User: The target is the bacterial ribonuclease VapC.

Target sequence: MAFVLDCSVALAWVLPDEGNAYADGLLDRLVAEGAVVPPVWPLEVGNVLLTALRQRRIRQTELEPIIERLERLPIEIDIGATDHALAAVLVLAGQHGLTTYDASYLDLAQRRKLPLATLDKKLRAACLAAKVEVL

Starting nanobody, numbered sequentially along the chain: QVQLQESGGGLVQAGGSLRLSCAASGRTDSIHLMAWFRQTPGKEREFVAAINWSSGSTLYADSVKGRLTISRGNAKNTVSLQMNVLKPDDTAVYYCAALTYQGLFAALYWGQGTQVTVSS

Backbone model:
């Protein structure tokens, strides 16, 4: 059974200084079960990588290897539910005080009945309120 | 970089057994887990089994529980897949995979695959 993967957890696997026990503990499950992410994922990852480059946490020459490592991990983009997502995402964002990016992860977890992996305290609290299993 | 070499594939009759092996070479000090996947033509690659390198904990796909066993091999950085009571549905290319993680960078590496054919 797959799990919904928040961007921050995946970046802990591929950025310097982002490693932590929570993200480490999910690697076996990632390989065995795979992860699913909303369509906003690539833009969110891109923004974080660009910020890391500007802050000199990574060098330009490291960018393509990092992207390649991410693309080789068993992470699937859920493109099949885009037609009905806007209204559901806006409602969830309003109900839980989330950004629309964070609400898209919660929406995906609800629709697919999957657990969600995140380090974000607001998103974790929203999972509890929405009765979505948080890992 | 990690290189993976599978061995032990071949042709076997239904009900028979095979033992697959995978040896990892290169920068193997960061191996976090090793795993087996399989793929039949026209289907996506399917998880079979994994073993965590430090804890020894194992994970299995439901479809193979009780028949296939993953274990560490006798040689360093080697894993085995013992395959028992084989069925025609087990026919596939079996791939070894290694997930490395040096505290900063996760990376997933694949072998070239070994064919297992189970005849009825």
């Amino acid at each position: 059974m797959a799990f919904v993967l928040d961007c921050s957890v995946a970046l802990a696997w591929v950025l310097p200084d982002e490693g932590n026990a929570y993200a480490d503990g999910l690697l076996d499950r990632l390989v065995a079960e795979g992860a699913v992410v909303p369509p906003v994922w690539p833009l969110e990852v891109g923004n974080v990588l660009l910020t890391a480059l500007r802050q000199r946490r990574i060098r330009q020459t490291e960018l393509e290897p990092i992207i390649e490592r991410l693309e080789r991990l068993p992470i699937e983009i859920d493109i099949g539910a885009t037609d009905h997502a806007l209204a559901a995402v806006l409602v969830l964002a309003g109900q839980h005080g989330l950004t629309t990016y964070d609400a898209s992860y919660l929406d995906l977890a609800q629709r697919r009945k999957l657990p969600l992996a995140t380090l974000d305290k607001k998103l974790r609290a929203a999972c509890l309120a929405a009765k979505v299993e948080v890992l | 970089q990690v290189q993976l070499q599978e061995s032990g594939g071949g042709l076997v009759q239904a009900g028979g057994s095979l033992r697959l092996s995978c040896a990892a070479s290169g920068r193997t000090d960061s191996i976090h887990l090793m795993a087996w996947f399989r793929q039949t033509p026209g289907k996506e690659r399917e998880f079979v089994a994994a073993i965590n390198w430090s804890s020894g904990s194992t994970l299995y796909a439901d479809s193979v529980k009780g028949r296939l066993t993953i274990s560490r091999g006798n040689a360093k950085n080697t894993v085995s897949l013992q395959m028992n009571v084989l069925k025609p549905d087990d026919t596939a290319v079996y791939y070894c995979a290694a997930l490395t993680y040096q505290g900063l960078f996760a990376a997933l590496y694949w072998g070239q695959g070994t064919q297992v054919t189970v005849s009825s």

Advisor: Every structure and binding outcome here is predicted, and none is measured.

User: Do H32R and L99I together improve the binder's affinity for the target?

Advisor: No, predicted affinity drops sharply, and the starting design remains the baseline. The binder's His32, in CDR1, hydrogen-bonds to target Asp28 and rests against target Leu27, while its Leu99, in CDR3, covers target Leu27 and Val31. The variant has no reliable bound position. Arginine may be too long to keep that hydrogen bond, or isoleucine may branch in the wrong place; this round cannot separate the two.

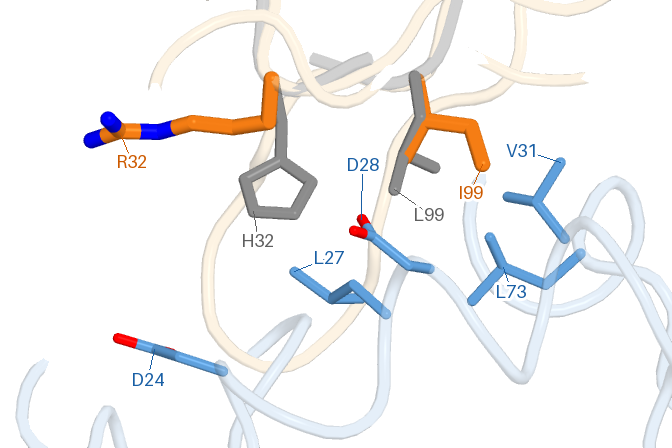
H32R and L99I are overlaid on the baseline pose near target Leu27, Asp28 and Val31, with old side chains gray, new ones orange and target residues blue. In every panel, a dashed line is a polar contact in that particular model; only those that persist from model to model count as bonds in the text.

User: Identify the impact of L33F and A107M on binding strength.

Advisor: Computed binding strength decreases greatly, so neither is kept. The binder's Leu33, in CDR1, sits against target Asp28 and Val31, and its Ala107, in CDR3, against target Arg69. Both substitutions add bulk where the surfaces already meet, so crowding could explain why no convincing complex emerges.

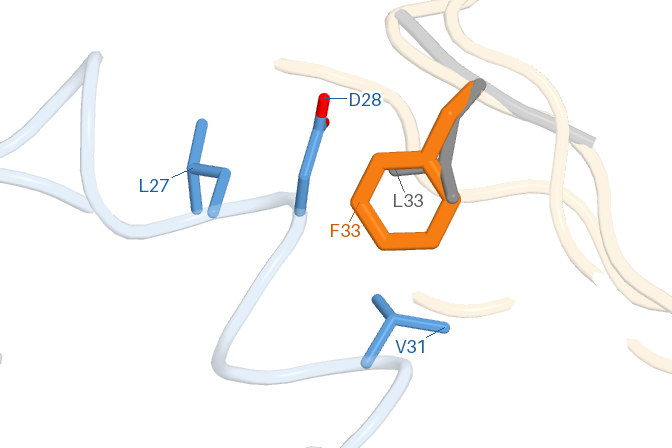
L33F is overlaid on the baseline pose beside target Leu27, Asp28 and Val31.

User: Is binding better after L33A and L104G, or not?

Advisor: It is predicted to be far worse, and the baseline stands. The variant cannot be placed with confidence. Alanine at binder position 33 removes most of the side chain that covers target Asp28 and Val31. The binder's Leu104, in CDR3, only grazes target Trp13, so it seems to have less to lose, although glycine could loosen the loop.

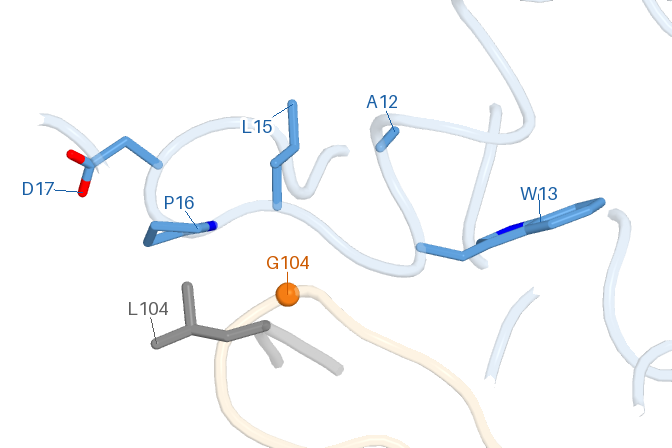
L104G is overlaid on the baseline pose near target Trp13, Leu15 and Pro16.

User: What would you expect N52H and L108F to do to the strength of binding, if anything?

Advisor: Probably weaken it severely, so both are dropped. The binder's Asn52, in CDR2, hydrogen-bonds to target Asp28, and its Leu108, in CDR3, bonds through its backbone to target Arg72. No dependable arrangement is found for the variant. Histidine may not reproduce the geometry of the small amide, and a phenyl ring could displace the backbone at 108.

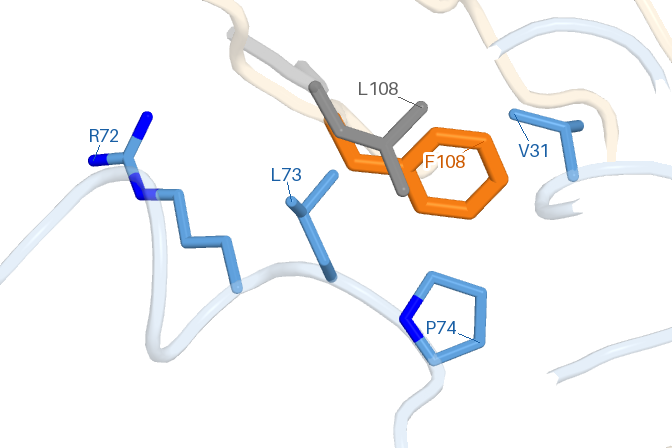
L108F is shown with target Val31, Arg72, Leu73 and Pro74.

User: Is binding impaired by G103D and Y109F?

Advisor: Yes, modelled binding is impaired, and the baseline is unchanged. In the binder's CDR3, Gly103 has no consistent target contact and Tyr109 only brushes target Arg72, yet the variant's placement is uncertain. The contacts do not explain this result.

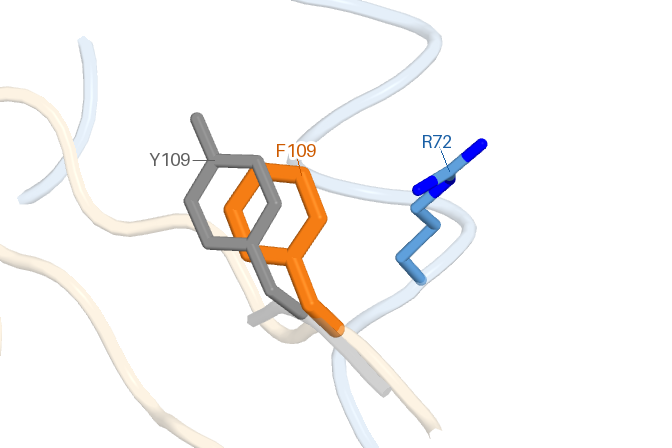
Y109F is shown beside target Arg72.

User: State how L33V and L108I alter the interaction between binder and target.

Advisor: The predicted interaction is greatly diminished, so neither carries forward. The variant lacks a trustworthy binding mode. Valine may fall short of target Asp28 and Val31, while isoleucine's branching near the backbone could disturb the bond to target Arg72. Larger and smaller replacements for binder Leu33 have now fared poorly, suggesting a close fit, though each comes with another substitution.

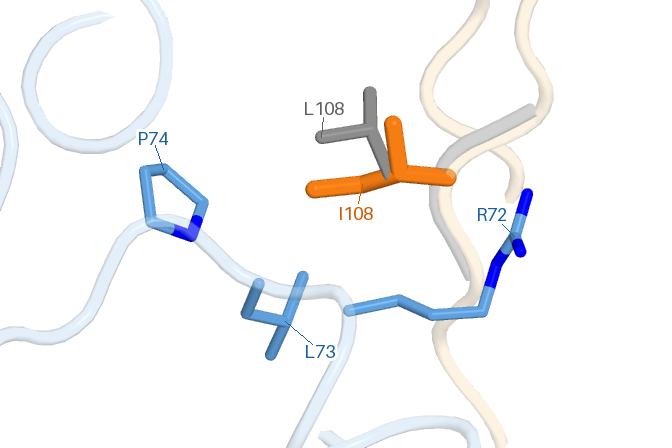
L108I is overlaid on the baseline pose near target Arg72, Leu73 and Pro74.

User: Do F105Y and A106I improve affinity?

Advisor: Yes, predicted affinity improves, and both CDR3 substitutions enter the baseline. The binder's Phe105 lies against target Val14, Leu15, Pro16 and Arg69. Tyrosine keeps only Arg69 of these but adds a hydrogen bond to target Glu62.

The binder's Ala106 meets just target Trp13, through packing and a backbone hydrogen bond. Isoleucine lacks that bond here but spans target Trp13, Leu27 and Leu73. Fuller coverage of this hydrophobic patch plausibly helps, though the credit belongs to the pair.

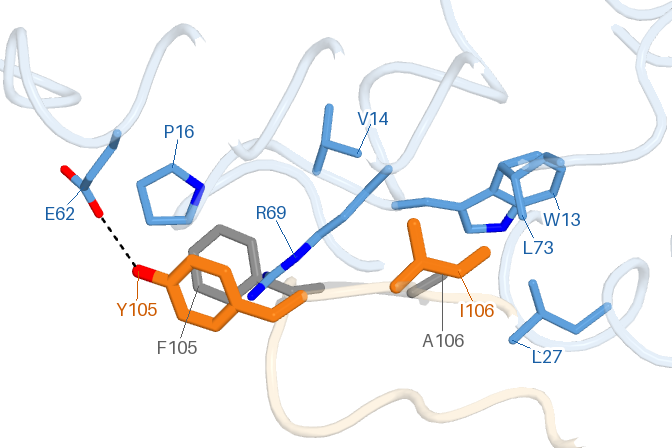
F105Y and A106I are shown with target Trp13, Leu27, Glu62, Arg69 and Leu73.

User: Identify the impact of L104M and I106F on binding strength.

Advisor: Modelled binding strength decreases steeply, so the baseline keeps Leu104 and Ile106. That leucine now touches target Pro16, and the isoleucine nestles among target Trp13, Leu27 and Leu73. The variant does not settle into a credible complex. A rigid aromatic ring may be too large for the patch, though methionine could also contribute.

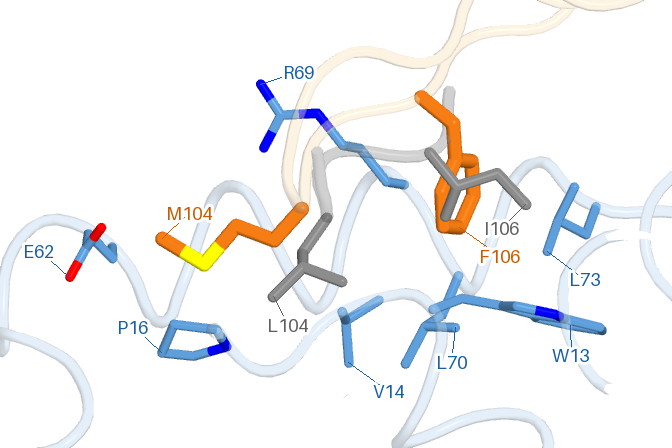
I106F and L104M are shown near target Trp13, Pro16, Arg69 and Leu73.

User: Is binding better after N52K, Y101F and L104A, or not?

Advisor: No, it is computed to be much worse, and all three are discarded. With no reliable structure, the old contacts are the only guide. Lysine could complement target Asp28 in charge, but it is much longer than binder Asn52. In CDR3, phenylalanine lacks the hydroxyl that lets Tyr101 hydrogen-bond to target Asp24, and alanine at 104 offers less surface to target Pro16.

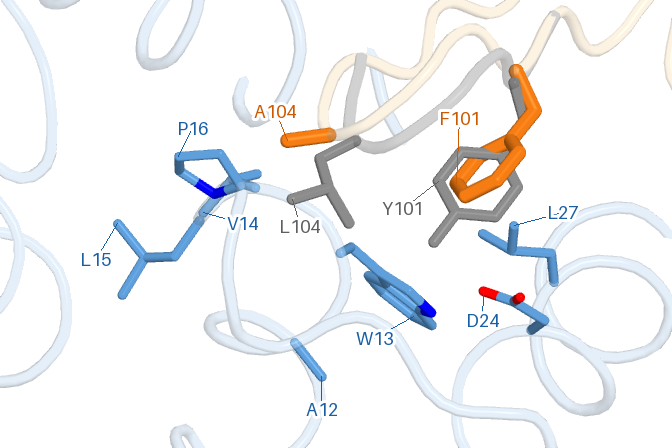
L104A and Y101F are shown with target Trp13, Pro16, Asp24 and Leu27.

User: What would you expect H32F and N52R to do to binding?

Advisor: Probably weaken it a great deal, leaving the baseline as it is. The binder's His32 and Asn52 both hydrogen-bond to target Asp28, and the variant has no well-defined placement. Phenylalanine's side chain cannot make that bond, and arginine may overshoot. I infer that this aspartate favors precisely positioned donors over positive charge alone.

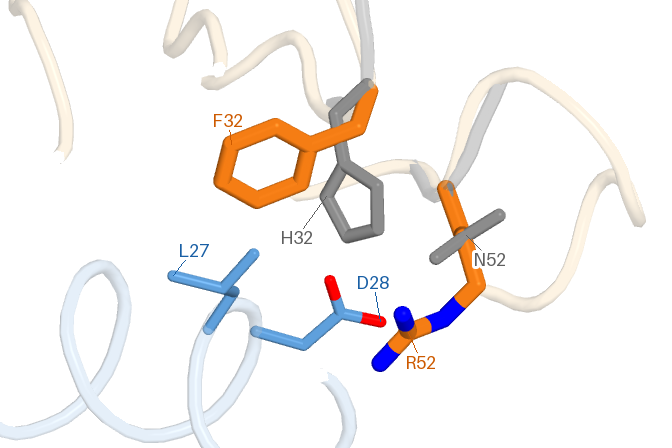
H32F and N52R are overlaid on the baseline pose beside target Leu27 and Asp28.

User: Is binding impaired by Y101R, Q102E and L104G?

Advisor: Not at all; predicted binding is enhanced, and all three join the baseline. The binder's Tyr101 contacts target Trp13, Asp24 and Leu27, whereas arginine concentrates on Asp24, replacing a hydrogen bond with a salt bridge. Binder position 102, also in CDR3, makes no lasting contact before or after, and Gly104 merely skims target Trp13, Leu15 and Pro16.

Elsewhere in the binder, Ile106 gains a backbone hydrogen bond with target Trp13, Tyr105 reaches target Val14, and framework Phe47 meets target Val31. The salt bridge is an appealing explanation, but loop adjustment may matter too. Since L104G is tolerated here, L33A looks the likelier problem in the third round.

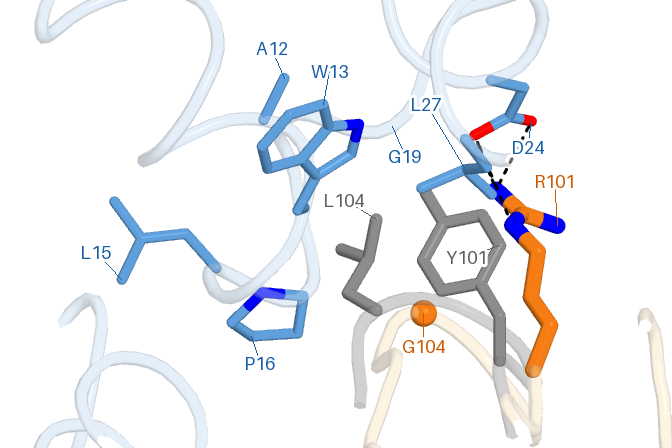
Y101R and L104G are shown with target Trp13, Pro16, Asp24 and Leu27.

User: State how L33F and R101K alter the interaction.

Advisor: The computed interaction is strongly diminished, and neither is adopted. The variant cannot be positioned reliably. Lysine retains the charge of binder Arg101 but has less reach and fewer hydrogen-bond donors for target Asp24. However, L33F again puts a ring where leucine fits against target Asp28 and Val31, so lysine cannot be blamed alone.

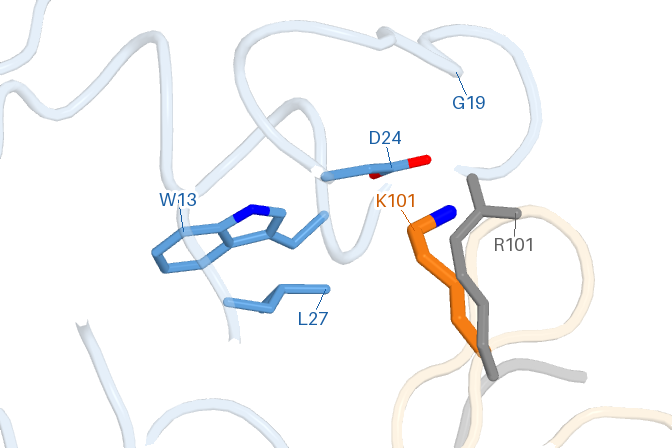
R101K is shown near target Trp13, Gly19, Asp24 and Leu27.

User: Do A35S and R101S improve affinity?

Advisor: No, expected affinity drops heavily, so the baseline holds. Binder position 35, in CDR1, has only marginal contact with target Val31 as either alanine or serine. Serine at 101 loses the salt bridge to target Asp24 and finds no steady partner, while the binder's Leu59, in CDR2, loses contact with target Ala32. The missing salt bridge is the likeliest cause.

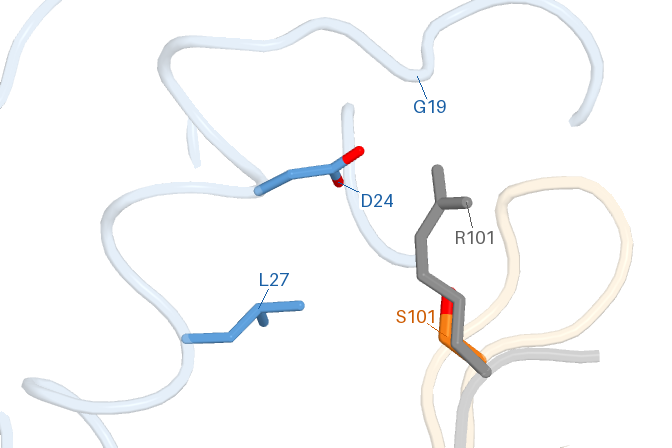
R101S is shown with target Gly19, Asp24 and Leu27.

User: Identify the impact of G103P and A107D on binding strength.

Advisor: Predicted binding strength increases greatly, making this the new baseline. Aspartate at binder position 107 keeps alanine's contact with target Arg69 and adds a salt bridge to target Arg72, a natural match for this basic patch. Binder Pro103 lightly touches target Pro16, where glycine has no regular contact, and may stiffen CDR3.

The binder's Arg101 also gains hydrogen bonds to the backbone of target Ala12 and Trp13 and settles against that tryptophan. Meanwhile, binder Phe47, Leu59 and Tyr105 lose contact with target Val31, Ala32 and Val14, respectively. The polar gains seem to outweigh those losses, although neither substitution is tested alone.

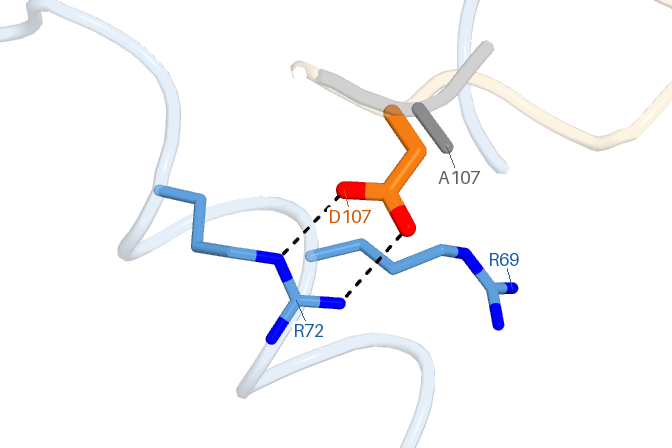
A107D is shown beside target Arg69 and Arg72.

User: Is binding better after N52D and P103E, or not?

Advisor: It is far worse in the prediction, so both are left behind. Aspartate at binder position 52 still sits against target Asp28, but the hydrogen bond gives way to neighboring negative charges, which probably repel. Binder Glu103 grazes target Pro16 much as proline does, yet binder Arg101 loses its hold on target Ala12 and Trp13, perhaps because the loop relaxes. Added contacts from the binder's Tyr105 and Ile106 do not compensate.

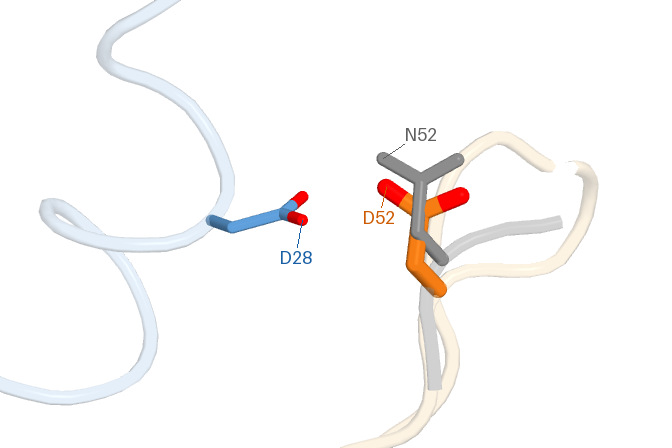
N52D is shown beside target Asp28.

User: What would you expect Y105F, D107S and L108M to do to binding?

Advisor: Probably weaken it, so the baseline stays. The binder's Phe105 preserves tyrosine's current contacts, a backbone hydrogen bond with target Trp13 and packing against target Arg69. Its Met108 covers target Val31, Leu73 and Pro74, where leucine now makes only glancing contacts, and its Phe47 and Ile106 gain contacts too.

However, binder Ser107 gives up the salt bridge to target Arg72. The binder's His32 also loses packing against target Leu27, as do its Asn52 and Leu59 against target Asp28. The extra hydrophobic contact apparently cannot repay these losses.

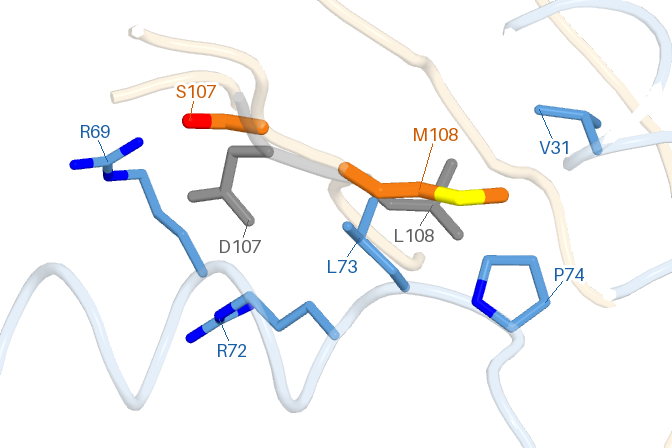
L108M and D107S are shown with target Val31, Arg69, Arg72, Leu73 and Pro74.

User: Is binding impaired by L33Y, L59R and R101I?

Advisor: Yes, modelled binding is badly impaired, and none is retained. No convincing bound structure results. The binder's Leu33 and Leu59 both lie against target Asp28, where larger residues may crowd. Isoleucine at 101 can supply neither arginine's salt bridge to target Asp24 nor its side-chain hydrogen bonds to the target backbone.

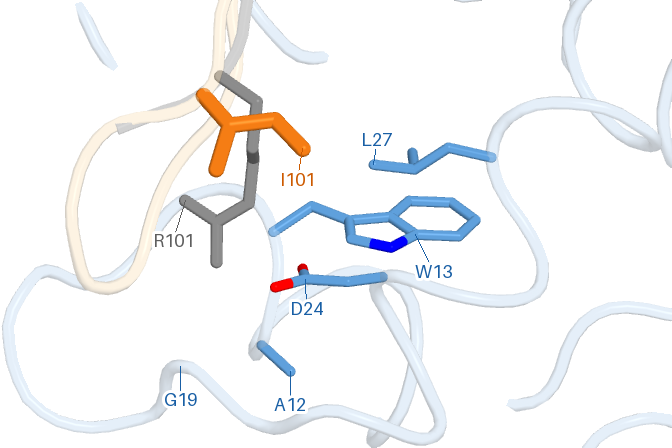
R101I is shown near target Ala12, Trp13, Asp24 and Leu27.

User: Which design is best overall, and what does this target want from a binder?

Advisor: The best is the baseline from round fourteen, carrying Y101R, Q102E, G103P, L104G, F105Y, A106I and A107D, all in CDR3. It is predicted to bind far better than the start, with a confidently modelled interface.

Final sequence: QVQLQESGGGLVQAGGSLRLSCAASGRTDSIHLMAWFRQTPGKEREFVAAINWSSGSTLYADSVKGRLTISRGNAKNTVSLQMNVLKPDDTAVYYCAALTREPGYIDLYWGQGTQVTVSS

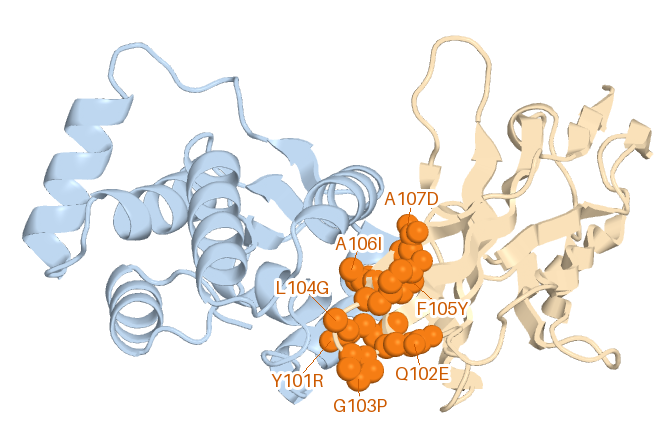
The whole final complex is shown with the target pale blue, the binder pale orange and the side chains that differ from the start as orange spheres.

The predictions favor keeping the binder's His32 and Asn52 as hydrogen-bond partners for target Asp28, with its Leu33 and Leu59 packed alongside. They also retain hydrophobic cover for target Leu27, Val31 and Ala32, supplied by binder Leu33, Phe37, Phe47 and Leu99.

In CDR3, they favor complementary charges: arginine at 101 for target Asp24 and the backbone of Ala12 and Trp13, and aspartate at 107 for target Arg72. Between these, an aromatic residue at 105 suits target Arg69, and a medium-sized aliphatic one at 106 suits target Trp13 and Leu73. Binder positions 102 to 104 make little contact and may mainly shape the loop.

The predictions disfavor designs that resize binder Leu33, put an acid or a bulky residue at 52, enlarge 106 to a ring, or give up either salt bridge. Because every round combines substitutions, these preferences for individual positions remain inferences.